Interviewer: What is the target?

Designer: It is immunity protein 10 of a polymorphic toxin system, from Enterobacterales. The site spans several strands and their adjoining loops, which carry many acidic residues.

Interviewer: The target sequence is MISTKKIDAICVNCSDEDDVLTLAVGDDNSDPKNFFIIGRFDEDDFSVDECIGFQNESTQYEIPSAIEYVELNDKELVVTVNDMASNEAGAKSFHAIFKTTIDKTKIKQFLHAIFKDSSTKLNIN

The starting design, a helical minibinder of 65 residues, is SEEMRELQMKRAFALFFIAYNFGEDAALKALARIGRELGFTEEDVEETREMLMEMLERARRKLGQ

Predicted starting complex, target first:
């Protein structure tokens, strides 16, 4: 496990289909070697945090309640996970460095929607 | 077992997100990796693949309405 992993974000995708919200970054549009996906799907019997998950190229399933902190600026998206998730995901923080034109307004909207009412701290610039 | 089927469903759901964002080929590569790491039998891999394909088929029917 390492403290920080950098990802060249060639792909940045925001999707809202059938009440499932995802934000995905990866180093290729169709064959990513390094990526992560943040997802939210609300279910009645789960807390907000349990409905929000993190997965990457090293995880075997979506890890619920995993995300402690998210930062967005013009250069990168940073996701910091809890200690339990970091063991499976391979790092404590994931720095997606934007290597493509991004729609920052859309990314901001998705981050606010995904983490609404959650315990995750957001630093959106 | 029921516990194993639940774990396979969780894996299929994660693969579905990969397929949705990066395409089916990326999801199948991830399934192959997971199968190698966990020592899955061919039956376990095929069961997980079937769950993934069912999820993708349901999604396609909704979009094609």
């Amino acid at each position: 496990m390492i403290s920080t992993k950098k990802i060249d974000a060639i792909c940045v995708n925001c999707s809202d289909e059938d009440d499932v919200l995802t934000l995905a970054v990866g180093d290729d549009n169709s064959d990513p070697k390094n990526f992560f996906i943040i997802g939210r799907f609300d279910e009645d019997d789960f807390s907000v945090d349990e409905c929000i998950g993190f997965q990457n190229e090293s995880t075997q399933y979506e890890i619920p309640s995993a995300i402690e902190y998210v930062e967005l600026n013009d250069k990168e998206l940073v996701v910091t996970v809890n200690d339990m998730a970091s063991n499976e995901a391979g790092a404590k923080s994931f720095h997606a460095i934007f290597k493509t034109t991004i729609d920052k307004t859309k990314i901001k909207q998705f981050l606010h929607a995904i983490f609404k009412d959650s315990s995750t701290k957001l630093n959106i610039n | 077992s029921e516990e194993m089927r639940e774990l396979q469903m969780k894996r299929a759901f994660a693969l579905f997100f990969i397929a949705y964002n990066f395409g089916e080929d990326a999801a199948l590569k991830a399934l192959a990796r997971i199968g190698r790491e966990l020592g899955f039998t061919e039956e376990d891999v095929e069961e997980t693949r079937e769950m993934l394909m069912e999820m993708l088929e349901r999604a396609r029917r909704k979009l094609g309405q």

How certain are the effects of mutating this binder?

Designer: Structures and outcomes alike are computed predictions, plausible but unconfirmed by measurement. Each round is compared with the best design so far.

Interviewer: What does p.Phe17Lys do in helix 1?

Designer: Phe17 rests against target Val20, Thr22 and Glu62. The mutation brings a large predicted gain and is kept. Lys17 still touches Thr22 and forms a salt bridge with Glu62, suggesting that a polar side chain suits this partly charged patch better than an aromatic ring.

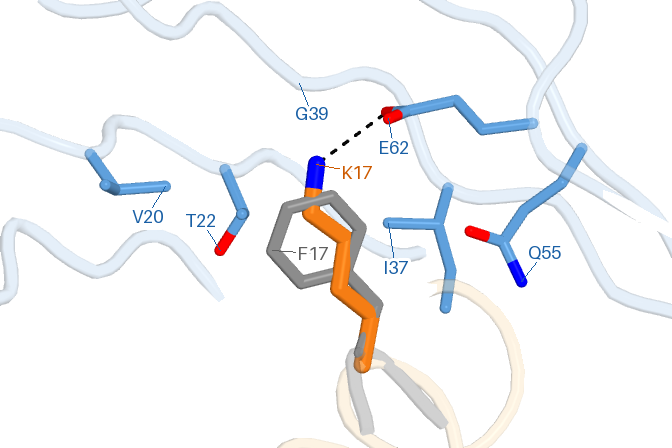
Binder p.Phe17Lys near target Val20, Thr22 and Glu62, with the old side chain gray, the new one orange and target residues blue. The close-ups each come from a single predicted structure, whose polar contacts are dashed; the text counts only contacts that most of the models share.

Interviewer: And p.Arg11Lys, on the same helix?

Designer: Arg11 only grazes target Gln60 and Tyr61. The variant ranks worse and is dropped. Lys11 settles against Tyr61 and binder Asn21 gains a hydrogen bond to target Thr22, but binder Arg33 loses contact with target Ser58 and Thr59, which may outweigh both.

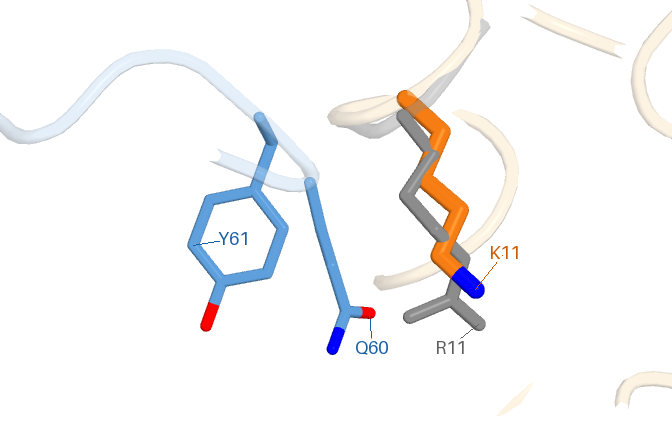
Binder p.Arg11Lys near target Gln60 and Tyr61.

Interviewer: What about p.Phe22Thr?

Designer: Phe22, in helix 1, nestles among target Cys11, Ala24, Val25, Gly26, Pro32, Phe35 and Ile37. The predicted loss is large, so phenylalanine stays. The model cannot place the variant reliably; threonine is probably too small and polar for this hydrophobic pocket.

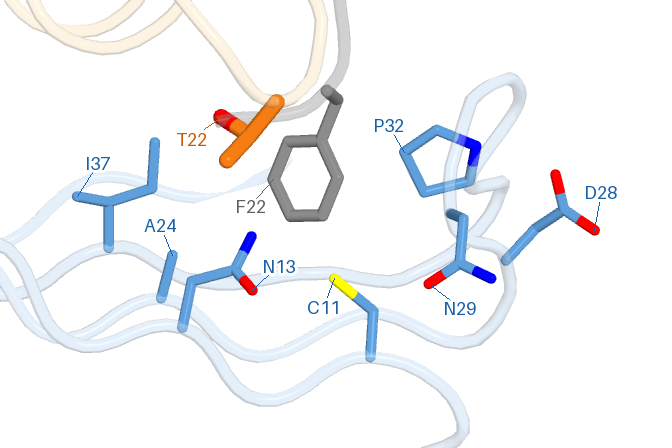
Binder p.Phe22Thr, overlaid on the earlier pose, near target Cys11, Ala24 and Pro32.

Interviewer: How do p.Tyr20Ile and p.Leu63Arg fare together?

Designer: Tyr20 in helix 1 hydrogen-bonds to target Glu17, which Leu63 in helix 3 just brushes. The pair ranks better, and both carry forward. Ile20 lies against Glu17 while Arg63 forms a salt bridge with it. Binder Phe13 and Lys17 also gain contact with target Val20, and Phe13 with target Phe41. Charge pairing and closer packing may both help, but neither mutation can be credited alone.

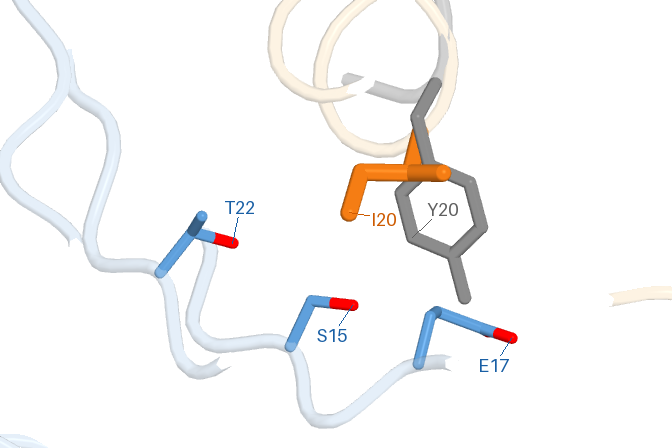
Binder p.Tyr20Ile near target Ser15, Glu17 and Thr22.

Interviewer: What happens with p.Ile20Glu?

Designer: Ile20 contacts target Glu17. The mutation is predicted to be tolerated, without benefit, so isoleucine stays. Glu20 puts like charges close together, perhaps offset by new packing between binder Arg58 and target Asp18.

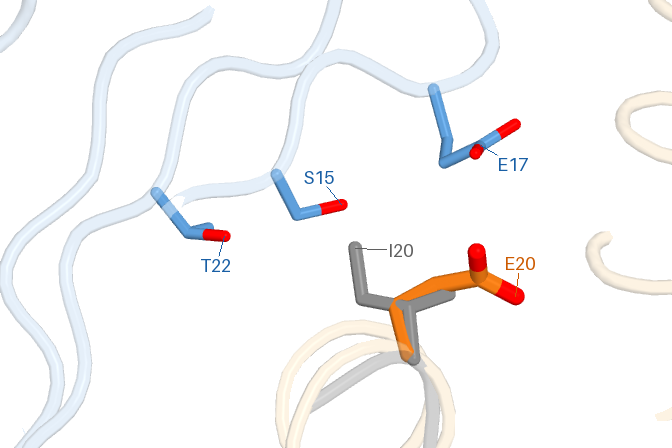
Binder p.Ile20Glu near target Ser15, Glu17 and Thr22.

Interviewer: And p.Lys17Ser with p.Phe22Gln?

Designer: Lys17 touches target Val20, Thr22 and Ile37 and pairs with Glu62, while binder Phe22 fills its pocket. By the model, this variant is far less likely to bind, and it is discarded. No dependable pose emerges. Losing the pocket's aromatic ring could suffice, though the serine's share is unknown.

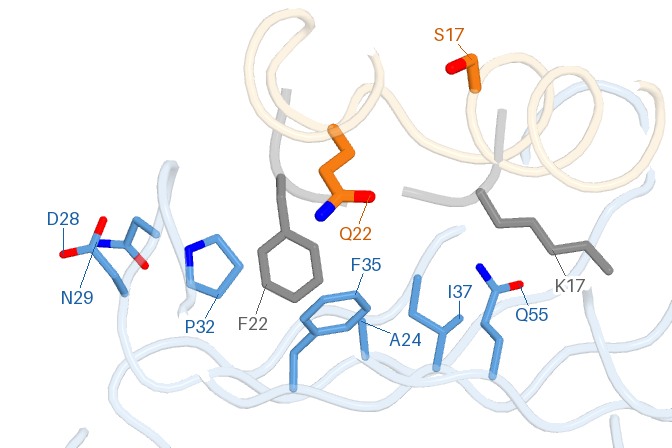
Binder p.Lys17Ser and p.Phe22Gln, overlaid on the earlier pose, near target Ala24, Phe35, Ile37 and Gln55.

Interviewer: What of p.Ile18Pro with p.Arg58Ala?

Designer: Ile18 in helix 1 leans on target Phe35 and Ile37; Arg58 in helix 3 forms a salt bridge with target Asp18. The pair is predicted to be severely damaging and is dropped. Its placement is uncertain. Proline may disrupt the helix and alanine removes a charge, but their effects cannot be separated.

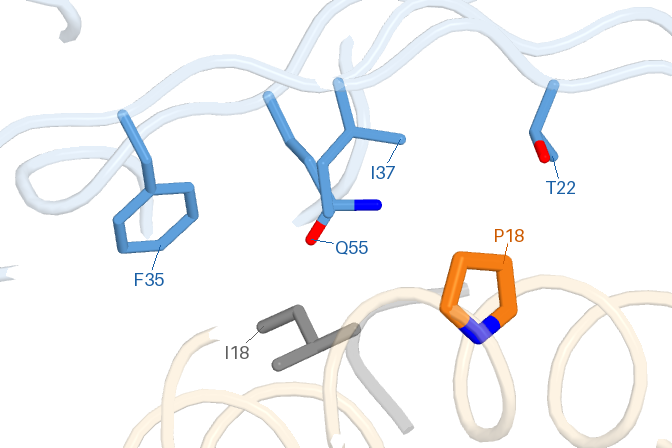
Binder p.Ile18Pro near target Phe35 and Ile37.

Interviewer: In helix 2, what does p.Arg33Met do?

Designer: Arg33 hydrogen-bonds to the backbone of target Glu57 and Thr59 and touches Ser58. The ranking hardly moves, and arginine stays. Met33 finds no lasting contact, and binder Ile18 and Ile34 lose some packing while Arg58 gains some. Those backbone bonds appear dispensable here.

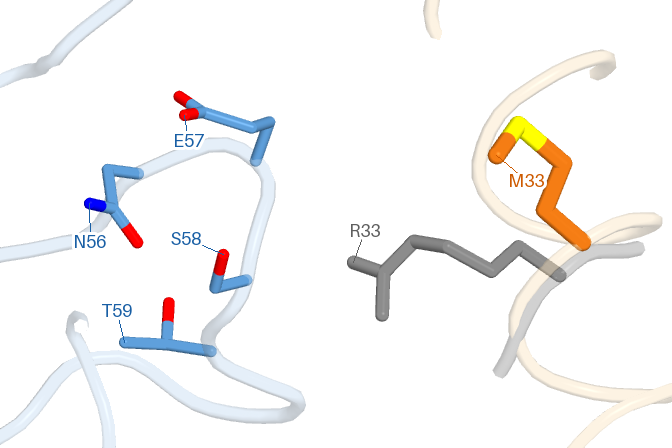
Binder p.Arg33Met near target Glu57, Ser58 and Thr59.

Interviewer: How about p.Ile20Leu?

Designer: Ile20 sits against target Glu17. Predicted binding is about the same, so the design is unchanged. Leu20 makes the same contact, suggesting that side-chain branching matters little here.

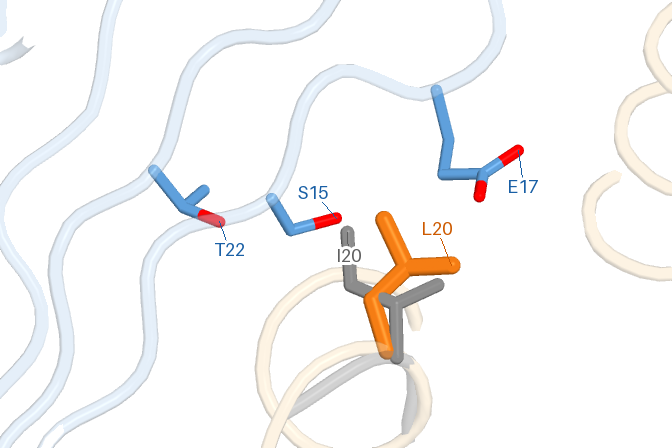
Binder p.Ile20Leu near target Ser15, Glu17 and Thr22.

Interviewer: And p.Glu37Leu?

Designer: Glu37 in helix 2 hydrogen-bonds to target Gln60. The mutation is predicted to be neutral and is not kept. Leu37 has no stable partner, and binder Arg33 and Ile34 let go of target Thr59 and Gln60, respectively. This edge of the interface probably contributes little.

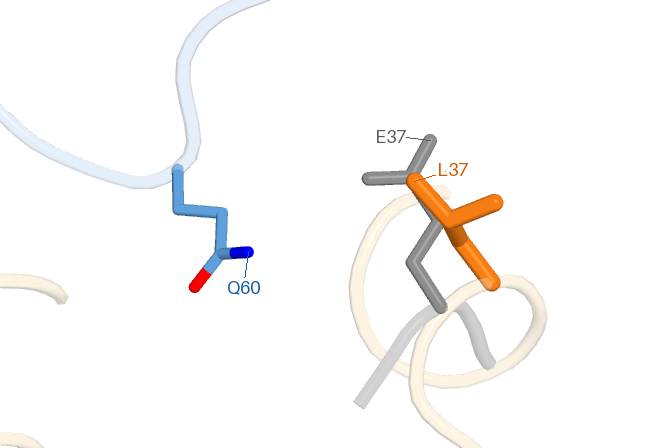
Binder p.Glu37Leu near target Gln60.

Interviewer: What does p.Phe22Thr do in the present background?

Designer: Phe22 still occupies the pocket around target Ala24, Phe35 and Ile37. The mutation is again predicted to diminish binding sharply and is rejected. There is no trustworthy pose, so the contacts gained elsewhere apparently cannot replace the ring.

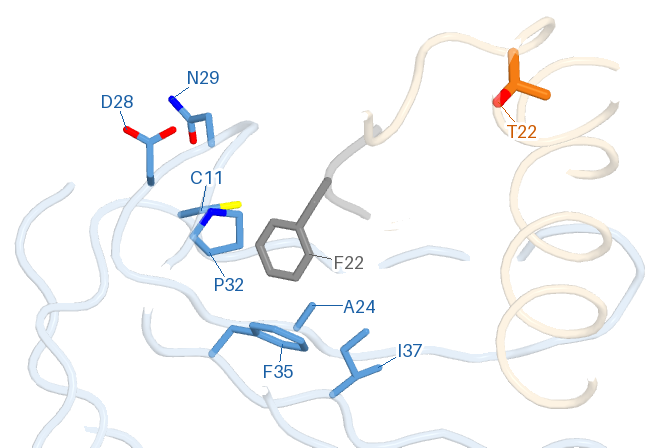
Binder p.Phe22Thr, overlaid on the earlier pose, near target Ala24, Phe35 and Ile37.

Interviewer: What about p.Arg11Val?

Designer: Arg11 now only skims target Gln60. Valine is predicted to be advantageous and joins the best design so far. It scarcely reaches Gln60 and Tyr61, while binder Lys17 loses packing against target Glu62 but keeps the salt bridge. These contacts do not explain the gain.

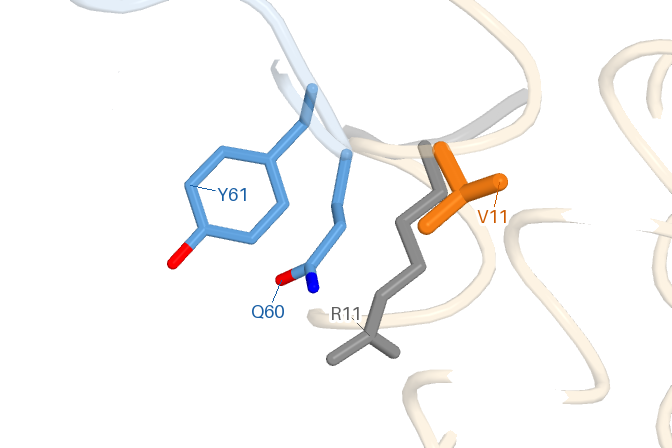
Binder p.Arg11Val near target Gln60 and Tyr61.

Interviewer: How does p.Lys29Ile fare?

Designer: Lys29 in helix 2 forms a salt bridge with target Asp31. The variant ranks about level, and lysine stays. Ile29 makes only glancing contact with Asp31, so the bridge seems optional, as salt bridges exposed to water often are.

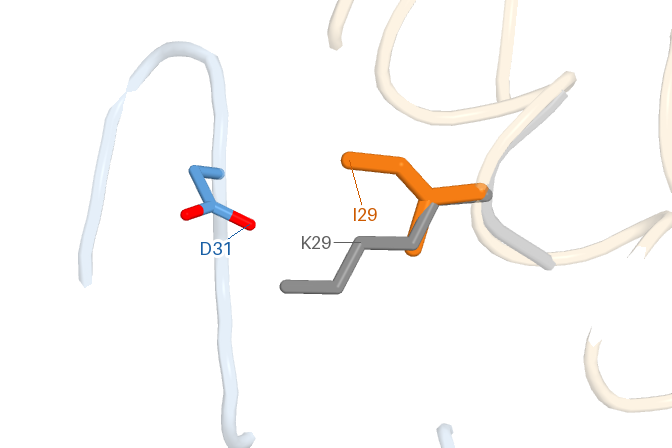
Binder p.Lys29Ile near target Asp31.

Interviewer: And p.Phe13Ile, in helix 1?

Designer: Phe13 lies against target Val20 and Phe41. The mutation is predicted to be tolerated but is not adopted. Ile13 gives up those contacts and just brushes target Glu62. Binder Lys17 regains its packing there, possibly compensating.

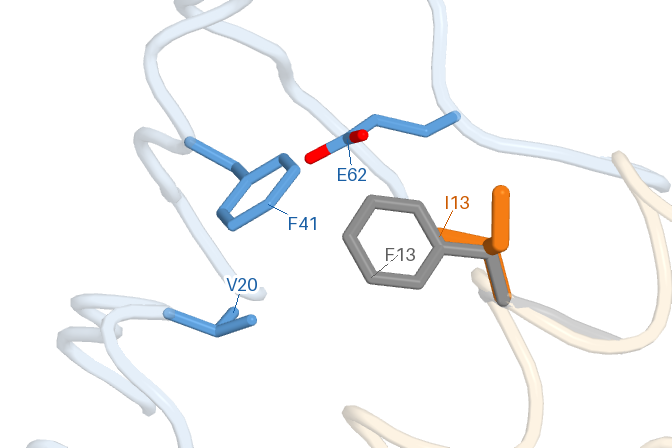
Binder p.Phe13Ile near target Val20, Phe41 and Glu62.

Interviewer: What happens when p.Lys17Asn accompanies p.Lys62Arg?

Designer: Lys17 touches target Val20, Thr22 and Ile37 and pairs with Glu62; binder Lys62, in helix 3, pairs with target Asp18 and Asp19. The prediction is essentially unchanged, so both lysines stay. Arg62 preserves its bridges, while Asn17 still touches Thr22 and Ile37 and hydrogen-bonds to target Gln55. Position 17 may therefore need a polar partner more than a charge, although the second mutation clouds that inference.

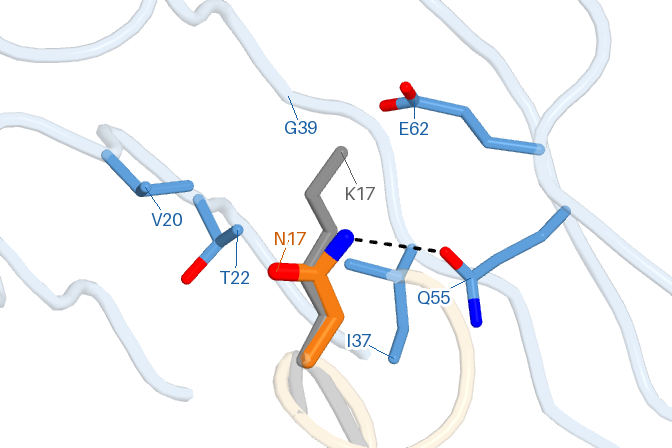
Binder p.Lys17Asn near target Thr22, Ile37, Gln55 and Glu62.

Interviewer: What does p.Leu7Ile do?

Designer: Leu7, early in helix 1, rests on target Tyr61. By the model, the variant is about as likely to bind, and leucine stays. Ile7 makes no persistent contact, suggesting that this packing is peripheral.

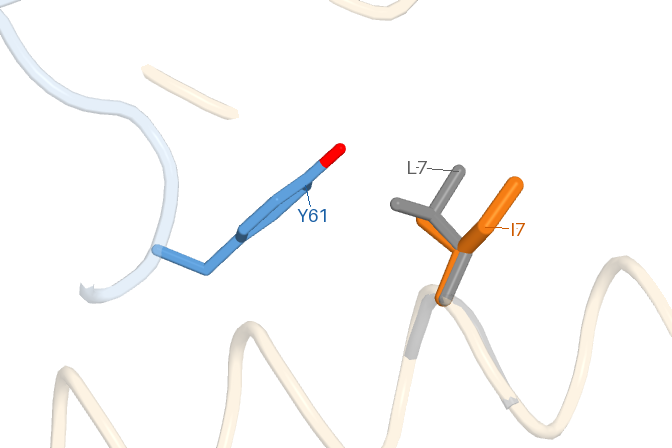
Binder p.Leu7Ile near target Tyr61.

Interviewer: And p.Phe16Trp?

Designer: Phe16 in helix 1 touches target Val20. The variant ranks about the same and is set aside. The larger ring also reaches target Glu17 and Asp18, but binder Lys17 loses contact with Val20, so the changes may cancel.

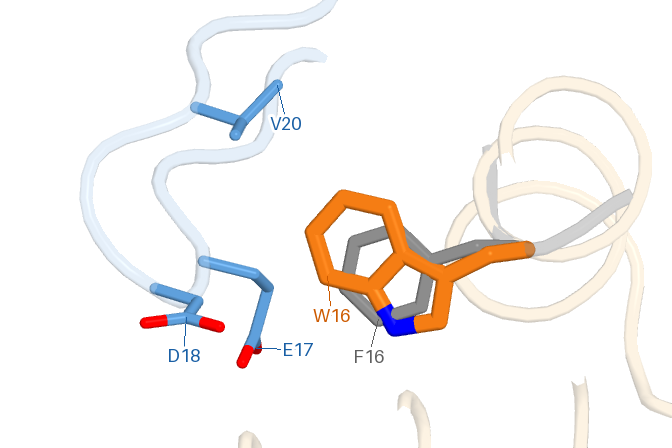
Binder p.Phe16Trp near target Glu17, Asp18 and Val20.

Interviewer: Which design is best overall?

Designer: The one carrying p.Arg11Val, p.Phe17Lys, p.Tyr20Ile and p.Leu63Arg. It ranks far better than the start and has a confidently predicted interface. Its sequence is SEEMRELQMKVAFALFKIAINFGEDAALKALARIGRELGFTEEDVEETREMLMEMLERARRKRGQ

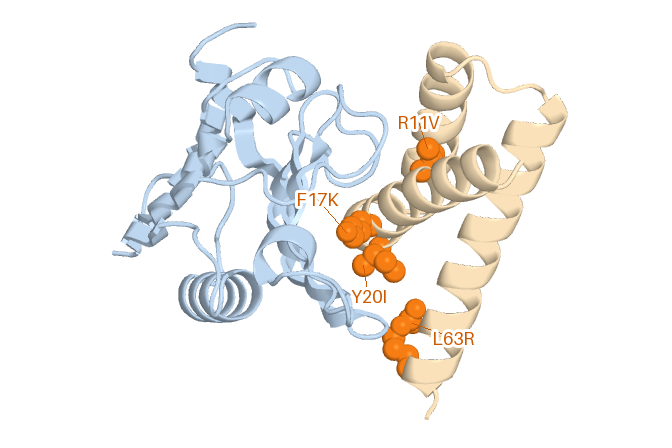
The whole final complex, with the target pale blue, the binder pale orange and side chains that differ from the start as orange spheres.

Interviewer: What does this target want from a binder?

Designer: The predictions favor an interface carried by helix 1, with phenylalanine at position 22 filling the hydrophobic pocket. At 17 they favor a polar side chain able to reach target Glu62 or Gln55. Isoleucine at 20 and arginine at 63 are favored as a pair, and position 20 also accepts leucine or glutamate. Binder Arg58, Lys62 and Arg63 offer positive charges to the acidic loop from target Glu17 to Asp19, though their individual worth is unresolved. At 11, valine ranks above arginine and lysine below it, for unclear reasons.

Positions 7, 13, 16, 29, 33 and 37 each tolerate the substitution tried, so a visible contact need not be an important one. The predictions argue most clearly against a small polar residue at 22, and also against combining proline at 18 with loss of the charge at 58.